How does a binder grip a surface on which oily side chains lie close to charged ones? Burying hydrocarbon is favorable, but every polar group stripped of water needs a new partner. That was the problem posed by this site on a DUF7344 domain-containing protein from Halobacteria, where helices and loops presented phenylalanines and leucines alongside acids and arginines.

The target's sequence was: MTTETSNAESRTGTDSLPANTIFELLLDDQRRDALQYLSGKVGAVALEDLVAQVALRDGEASGTRVDAITAGFRHNHLPKLIDAAVVRYDTDAGTVERRPEAAALDPFLQLARRYEP

The starting nanobody, our first lead, was: QVQLVETGGGLVQAGGSLRLSCAASGNSLIILIAGWYRQAPGKQRELVAAIDSFGSTSYADSVQGRFTISRDNAKNAVYLQMNSLTPEDTAVYFCNALIIPVGGRGRAENYWGQGTQVTVSS

Predicted complex (target, then binder):
């Protein structure tokens, strides 16, 4: 309840996320990889597809590695992304969708992506 | 292989100052974003300051005006100047950076330092 009120004041009209939030979200490889994947998608994606893509980029992925990454997303990364209002999670459909507020991350995601082969 | 090494921690009296340094080992690397995190016993790790490749900075409210983050690209180093320290600043401080480790080519990845203890006595 009170969290909503404090966020509303910083979001009037021009907004982007607070810079500290932006940097915190981007200073984790798995969160950044997920945000990169979502930025190329229209609409919602299955959480399983998101995690599979993150696992693939994490390197030598296996079924057990995918399970570990899934647990990290359910318990850590996804809550952080939802709390920052950059994604929405539909529990009934099991899907994640990028929110318009995530556009504030795009300049940094583009910089990070530019150096990939 | 890239490693981040923190130095400059220690014991200081309240009101005092410390300067933390974080140096990235390796040649031909680019630091895209760097941050200083801190973690006090029993608390979650929090981001206290960050700086990007253009020099734009951000600070947690609790350190705004007292801490200054800066970088020296020639040395692959990031600094945290901590002034007007209080016992509430006591924590292990960690450097974290998003780095391209091969001369601006290859995948950007995060690296963490091992941490340096800062203790502020009253």
């Amino acid at each position: 309840m009170t969290t909503e009120t404090s966020n509303a004041e910083s979001r009037t009209g021009t907004d982007s996320l607070p810079a500290n939030t932006i940097f915190e979200l981007l200073l984790d490889d798995q969160r950044r990889d997920a945000l990169q994947y979502l930025s190329g998608k229209v609409g919602a994606v299955a959480l399983e597809d998101l995690v599979a893509q993150v696992a693939l980029r994490d390197g030598e992925a296996s079924g057990t590695r995918v399970d570990a990454i899934t647990a990290g997303f359910r318990h850590n990364h996804l809550p952080k992304l939802i709390d920052a209002a950059v994604v929405r999670y539909d529990t009934d459909a099991g899907t994640v969708e990028r929110r318009p507020e995530a556009a504030a991350l795009d300049p940094f995601l583009q910089l990070a992506r530019r150096y990939e082969p | 292989q890239v490693q981040l090494v923190e130095t400059g921690g220690g014991l200081v009296q309240a009101g005092g100052s410390l300067r933390l340094s974080c140096a990235a080992s390796g040649n031909s690397l680019i630091i895209l974003i760097a941050g200083w995190y801190r973690q006090a016993p029993g608390k979650q790790r929090e981001l206290v300051a960050a700086i990007d490749s253009f020099g734009s900075t951000s600070y947690a409210d609790s350190v705004q005006g007292r801490f200054t983050i800066s970088r020296d690209n020639a040395k692959n180093a990031v600094y945290l100047q901590m002034n007007s320290l209080t016992p509430e600043d006591t924590a292990v401080y960690f450097c974290n950076a998003l780095i391209i480790p091969v001369g601006g080519r290859g995948r950007a990845e995060n690296y963490w330092g091992q941490g340096t203890q800062v203790t502020v006595s009253s």

All structures and changes in binding were computed, and none was checked by measurement. Numbering is sequential along each chain, without an antibody scheme, and residues are the binder's unless marked as the target's.

At the outset, I33 in CDR1, L47 in the framework and A50 in CDR2 gathered around the target's F23, while CDR3 reached the target's R32, D33 and Y115. A script then chose mutations, always applying them to the current lead.

The first trial combined S58->Q, N96->Y and I100->M. S58 had hydrogen-bonded to the target's N20, while N96 and I100 lay against the target's L27 and Y115, respectively. The predicted interaction lost a great deal of strength against the current lead. No reliable pose emerged, so the three mutations could not be told apart, although glutamine may have been too long to reproduce serine's hydrogen bonds.

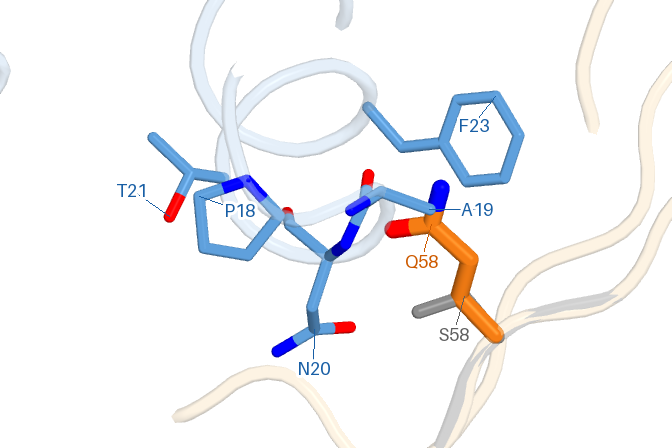
S58->Q near the target's A19, N20 and F23, with the old side chain gray, the new one orange and target residues blue. Throughout, dashed lines are the polar contacts of just the one model drawn; the description keeps to bonds found in a majority of the models.

Next came L32->W and L98->V, at leucines that touched the target's A112 and R32, respectively. If tested, this variant would be expected to come out far behind the current lead. Its placement on the target was uncertain. Tryptophan's bulk and valine's shorter reach were both plausible causes.

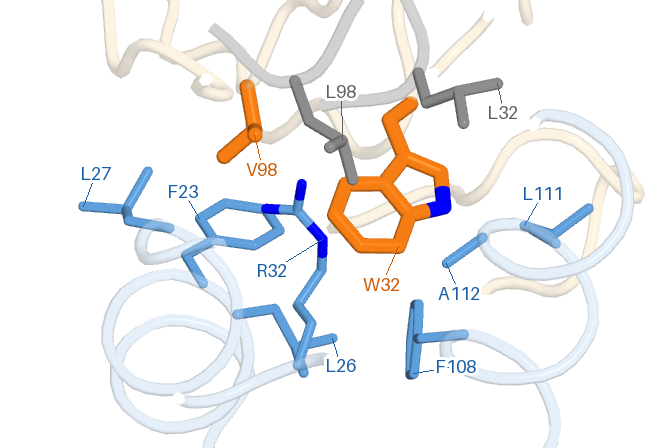
L32->W and L98->V among the target's L26, R32, F108 and A112.

The third trial brought S53->G, G104->E and G106->D. S53 grazed the target's L111, G104 grazed the target's Y115, and G106 shared a backbone hydrogen bond with that tyrosine. The changes hurt predicted binding badly and left no trustworthy structure. Replacing two glycines with acids may have restricted CDR3 while adding negative charge near the target's E116.

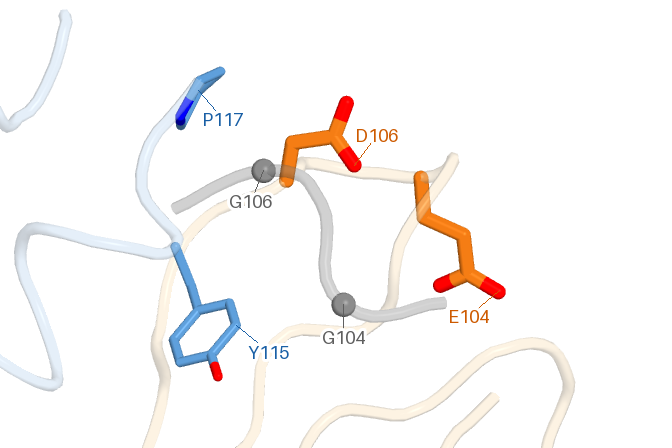
G106->D and G104->E beside the target's Y115 and P117.

L98->I, I100->L and N110->D all fell in CDR3. L98 met the target's R32, I100 met its Y115, and N110 hydrogen-bonded to its D28, D29 and R32. When these mutations entered the current lead, modelled binding was greatly weakened. New contacts could not be assigned. Aspartate lacks asparagine's side-chain hydrogen-bond donor, and its charge might have clashed with the target's neighboring acids.

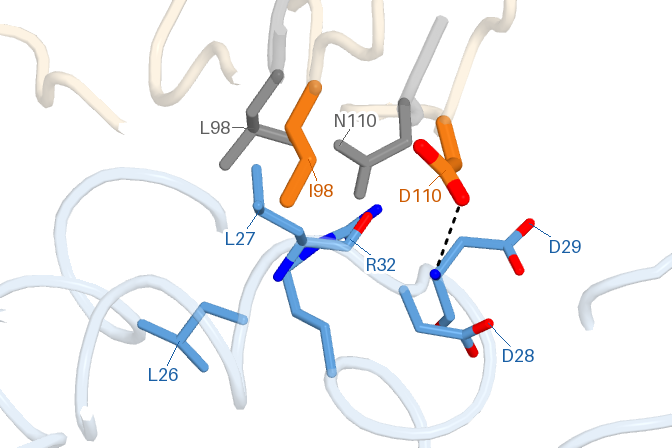
N110->D and L98->I with the target's L27, D28, D29 and R32.

The fifth trial joined L32->I, I100->V and G104->R. L32 rested on the target's A112, and I100 on its Y115, which G104 only brushed. From the calculation, one would expect this variant to bind more tightly than the current lead. I32 now reached the target's F108 and L111 as well as A112, V100 kept the tyrosine contact, and R104 found no lasting partner. Elsewhere, I30 gained the target's L111, and R105 hydrogen-bonded to the backbone of the target's E116. Broader nonpolar packing was a likely contributor, though no mutation was isolated. All three were carried forward.

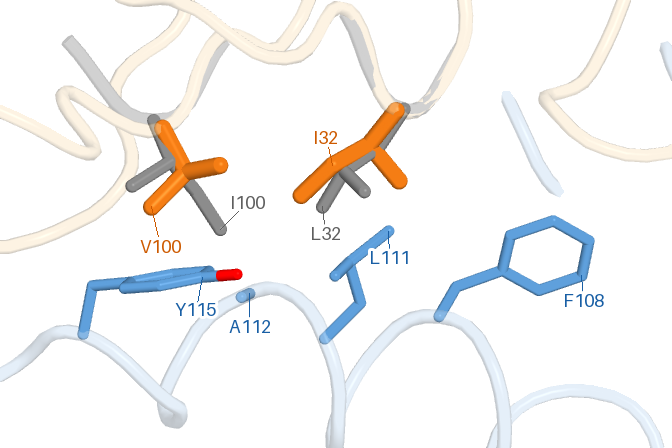
L32->I and I100->V against the target's F108, L111, A112 and Y115.

S53->L was tried alone, at a CDR2 serine that now skimmed the target's F108. On assessment, the binder was predicted to outperform the current lead. Leucine settled against the target's F108 and L111, probably covering a nonpolar helical surface that serine had been too small and polar to use. This mutation was kept too.

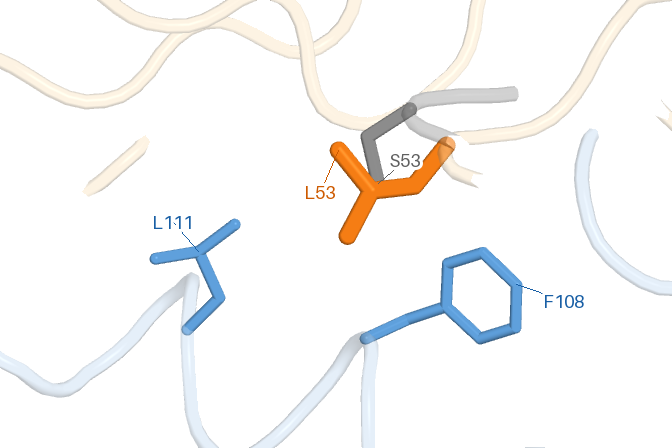
S53->L beside the target's F108 and L111.

Then came G35->D, L53->V and T57->R. G35 and T57 made glancing contact with the target's F23 and A19, respectively, while L53 covered its F108 and L111. The computed interaction fell far short of the current lead's in strength. There was no dependable pose to inspect, but burying an acid beside a phenylalanine ring could have been costly.

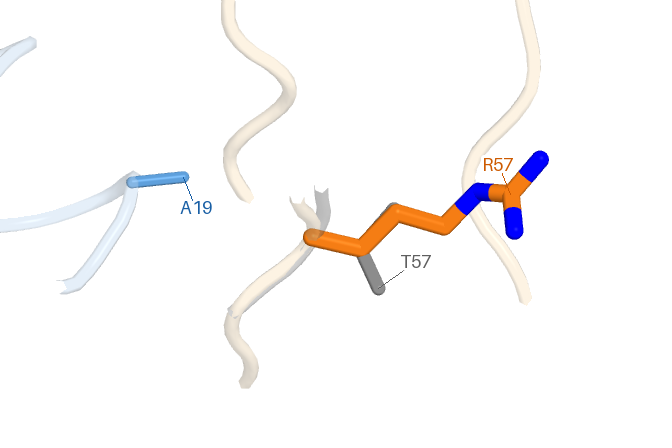
T57->R near the target's A19.

The eighth trial combined I32->F, A50->S and R107->N. I32 lay on the target's F108, L111 and A112, and A50 on its A19, N20 and F23; R107 formed salt bridges with its D33 and E116. In a test, the prediction ran, this variant should finish well behind the current lead. The binder adopted a different pose, with F32 on the target's F23 and L26, S50 unengaged, and N107 hydrogen-bonded to the backbone of the target's D29. Extra bulk or lost charge pairing might have driven the rearrangement.

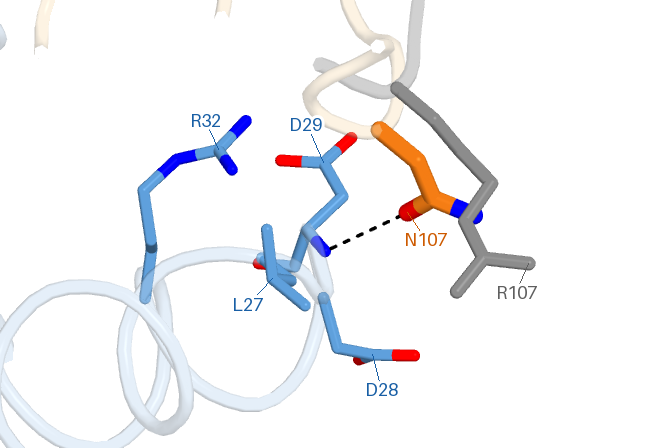
R107->N with the target's D28, D29 and R32.

I30->Y and N96->Y replaced residues that by now touched the target's L111 and F23, respectively. The pair did serious harm to predicted binding, and the model could not confidently place the binder. Both variants containing Y96 had fared poorly, suggesting limited room there, although neither tested it alone.

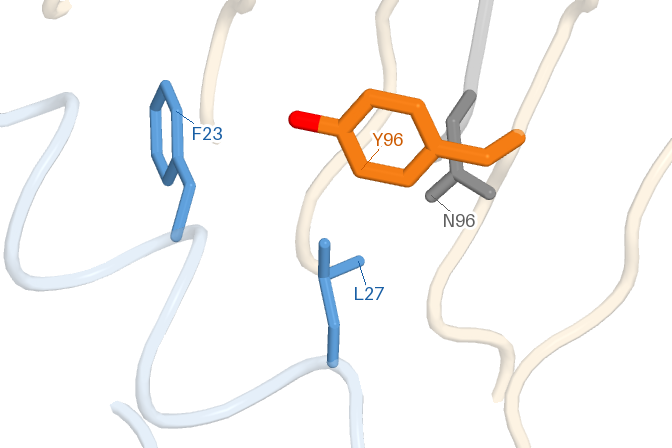
N96->Y beside the target's F23 and L27.

The next mutations were I33->F, G103->E and R107->G. I33 contacted the target's I22 and F23, G103 brushed its Y115, and R107 paired with its D33 and E116. With these in the current lead, computed binding was sharply weakened. F33 spread onto the target's A19, L26 and F108 as well, but E103 held nothing steadily and the salt bridges vanished. L53 also lost the target's L111, and R105 its P117. Those losses may have outweighed anything the ring added.

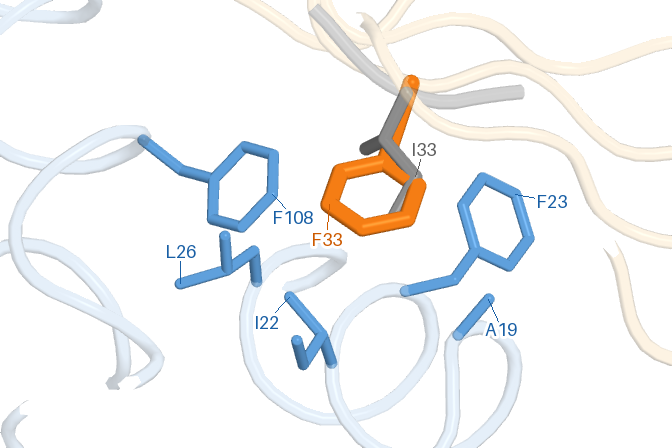
I33->F among the target's A19, I22, F23, L26 and F108.

The eleventh trial made A50->H, S58->G and G106->E. A50 and S58 both sat against the target's A19 and N20, with serine supplying hydrogen bonds, and G106 bonded to the backbone of the target's Y115. One would expect much weaker binding than the current lead's. H50 retained alanine's partners, E106 kept the backbone bond, and R105 added another to the same tyrosine, but G58 lost steady contact. Removing serine's hydrogen bonds was the most visible candidate for the cause.

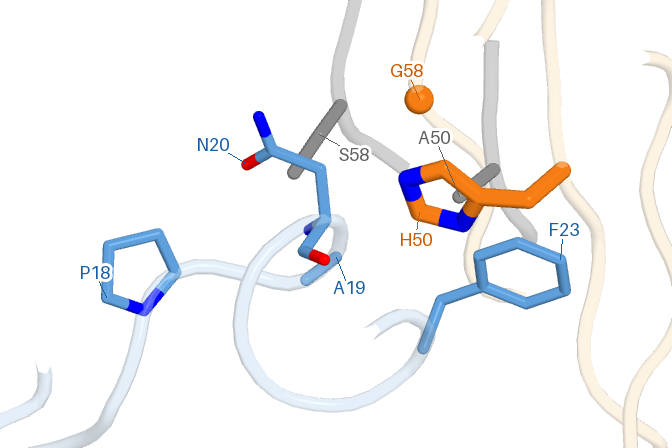
A50->H and S58->G by the target's A19, N20 and F23.

L98->E and R105->F followed. L98 leaned on the target's L26 and R32, while R105 touched its P117 and bonded to its E116 backbone. Assessed computationally, the binder underperformed the current lead by a wide margin, with no credible pose. Glutamate might have paired with the target's arginine, but it may have been a poor substitute for leucine's nonpolar shape.

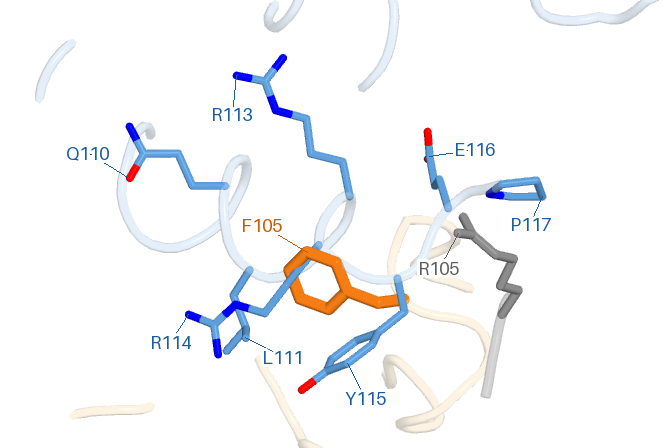
R105->F near the target's Y115, E116 and P117.

The thirteenth trial comprised I33->V, G103->L and N110->S. I33 met the target's I22 and F23, G103 skimmed its Y115, and N110 touched its L27 and hydrogen-bonded to its R32. The predicted interaction kept roughly the strength of the current lead. V33 contacted the target's F23 and F108, L103 had no stable partner, and S110 stayed on the target's L27 without the hydrogen bond. That bond therefore seemed dispensable in this setting. The mutations were not retained.

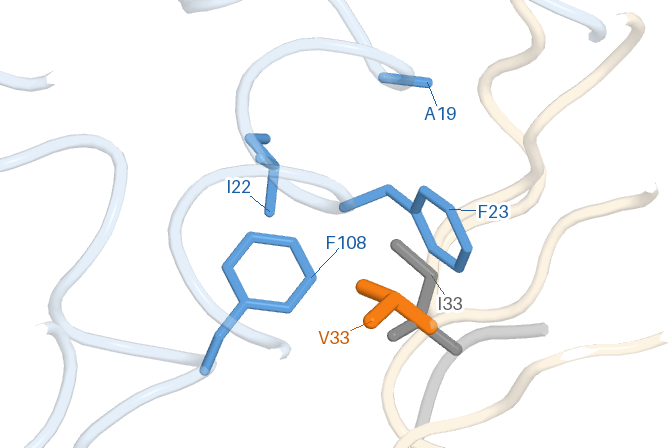
I33->V with the target's I22, F23 and F108.

G35->I was a single mutation, at a glycine just within reach of the target's F23. If tested, it would be expected to trail the current lead by a long way. Isoleucine did engage the target's F23 and L27, but S58 lost its packing against the target's A19. Perhaps glycine's missing side chain had provided the clearance for the two surfaces to seat closely.

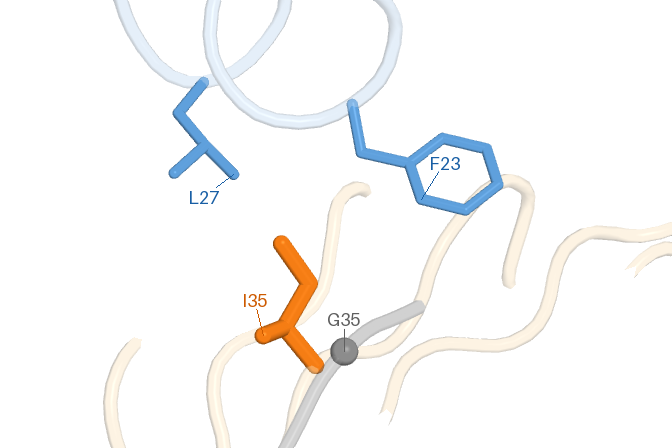
G35->I against the target's F23 and L27.

G103->F and A108->I came next. G103 lightly touched the target's Y115, while A108 rested on its A112 and made a backbone hydrogen bond to its R32. The changes greatly hurt modelled binding. F103 found no steady contact. I108 kept alanine's interactions and added packing against the arginine, and L98 gained the target's F23 and L27. However, I32, A50 and L53 lost the target's A112, F23 and L111, respectively, suggesting that bulk in CDR3 had disturbed the fit elsewhere.

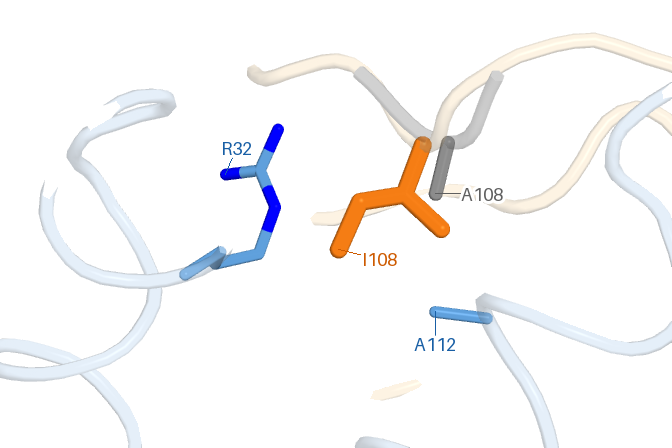
A108->I beside the target's R32 and A112.

The sixteenth trial introduced F54->D, R104->D and R105->W. F54 covered the target's P107 and F108, R104 grazed its Y115, and R105 engaged its E116 and P117. Once these were in the current lead, predicted binding dropped steeply, and the pose was unresolved. Losing an aromatic contact, or shifting toward negative charge against an acidic target, could each have contributed.

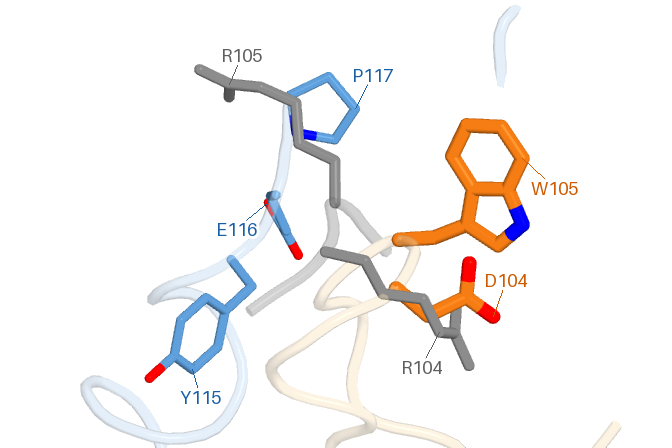
R105->W and R104->D near the target's Y115, E116 and P117.

L53->M and G103->A altered the leucine on the target's F108 and L111 and the glycine bordering its Y115. The model led one to expect tighter binding than the current lead's. Methionine held both of leucine's partners and added the target's P107, while A103 made no lasting contact and R105 let go of the target's P117. The longer, flexible side chain plausibly followed the helix surface better, although alanine could have influenced the loop. Both mutations were carried forward.

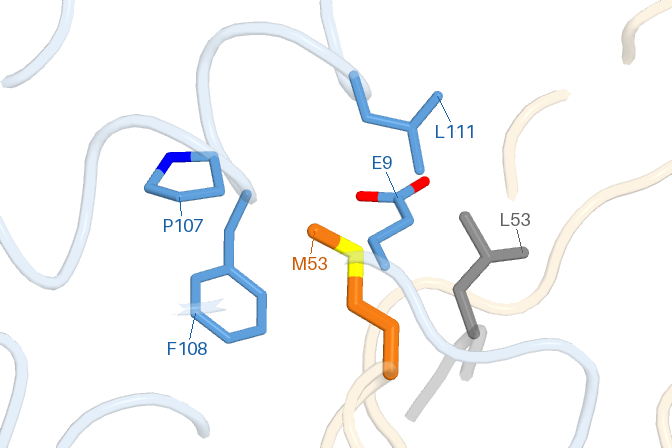
L53->M with the target's P107, F108 and L111.

G35->D was then paired with S58->A. G35 lay at the edge of the target's F23, and S58 hydrogen-bonded to its A19 and N20. In the computed assessment, this binder performed far below the current lead. No convincing complex was obtained. An acid in a tight nonpolar space and the loss of serine's hydroxyl were both reasonable suspects.

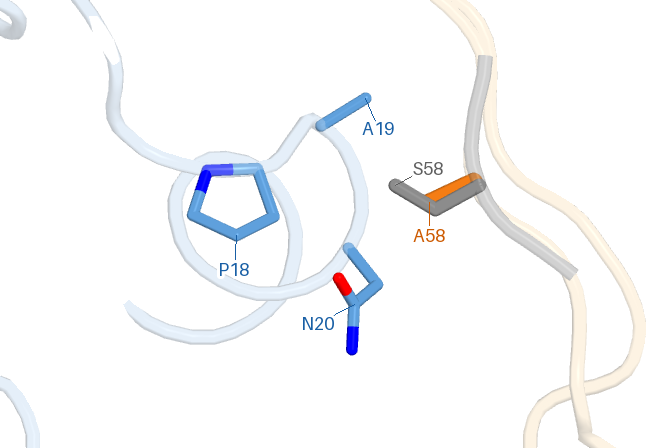
S58->A by the target's P18, A19 and N20.

I32->T changed only the isoleucine lying across the target's F108, L111 and A112. The predicted interaction lost strength against the current lead. Threonine retained just the target's L111, and R105 and A108 lost hydrogen bonds to the backbone of the target's E116 and A112. Threonine branches like isoleucine but is smaller and polar, so branching alone was apparently insufficient.

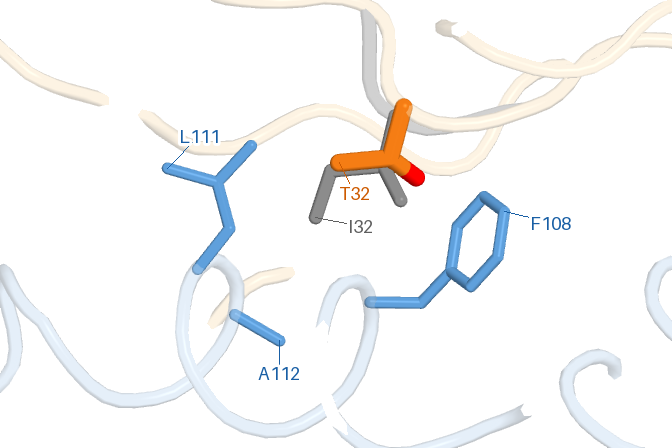
I32->T beside the target's F108, L111 and A112.

The best design overall was thus the one from the seventeenth trial, carrying L32->I, S53->M, I100->V, G103->A and G104->R. It was predicted to bind far better than the starting nanobody, with a confidently modelled interface.

Its sequence was: QVQLVETGGGLVQAGGSLRLSCAASGNSLIIIIAGWYRQAPGKQRELVAAIDMFGSTSYADSVQGRFTISRDNAKNAVYLQMNSLTPEDTAVYFCNALIVPVARRGRAENYWGQGTQVTVSS

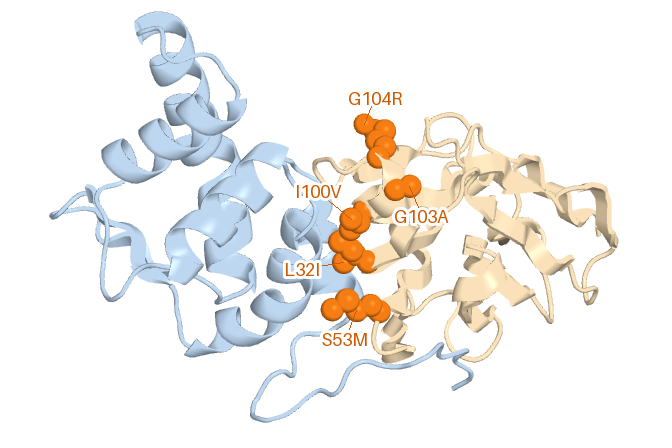
The whole final complex, with the target pale blue, the binder pale orange and side chains that differ from the start as orange spheres.

So what did this target want? The predictions favored medium-sized nonpolar side chains against the target's helix from P107 to A112: isoleucine at binder position 32 and leucine or methionine at 53, flanked by I30 and F54. Around the target's F23, they favored keeping the close fit of I33, Y37, L47, A50 and N96, with glycine at 35 and serine at 58 to hydrogen-bond to the target's A19 and N20. In CDR3, the favored design used aliphatic residues at 98 and 100, backbone hydrogen bonds from G106 and A108, and arginine at 107 opposite the target's D33.

The clearest things to avoid were isoleucine's bulk at 35 and a smaller, polar residue at 32. With less certainty, because the mutations came in groups, the predictions also disfavored adding acids, introducing aromatic rings, and replacing S58 or R107. Extra contact tended to be favored where it extended the nonpolar patch without unseating the packing around it.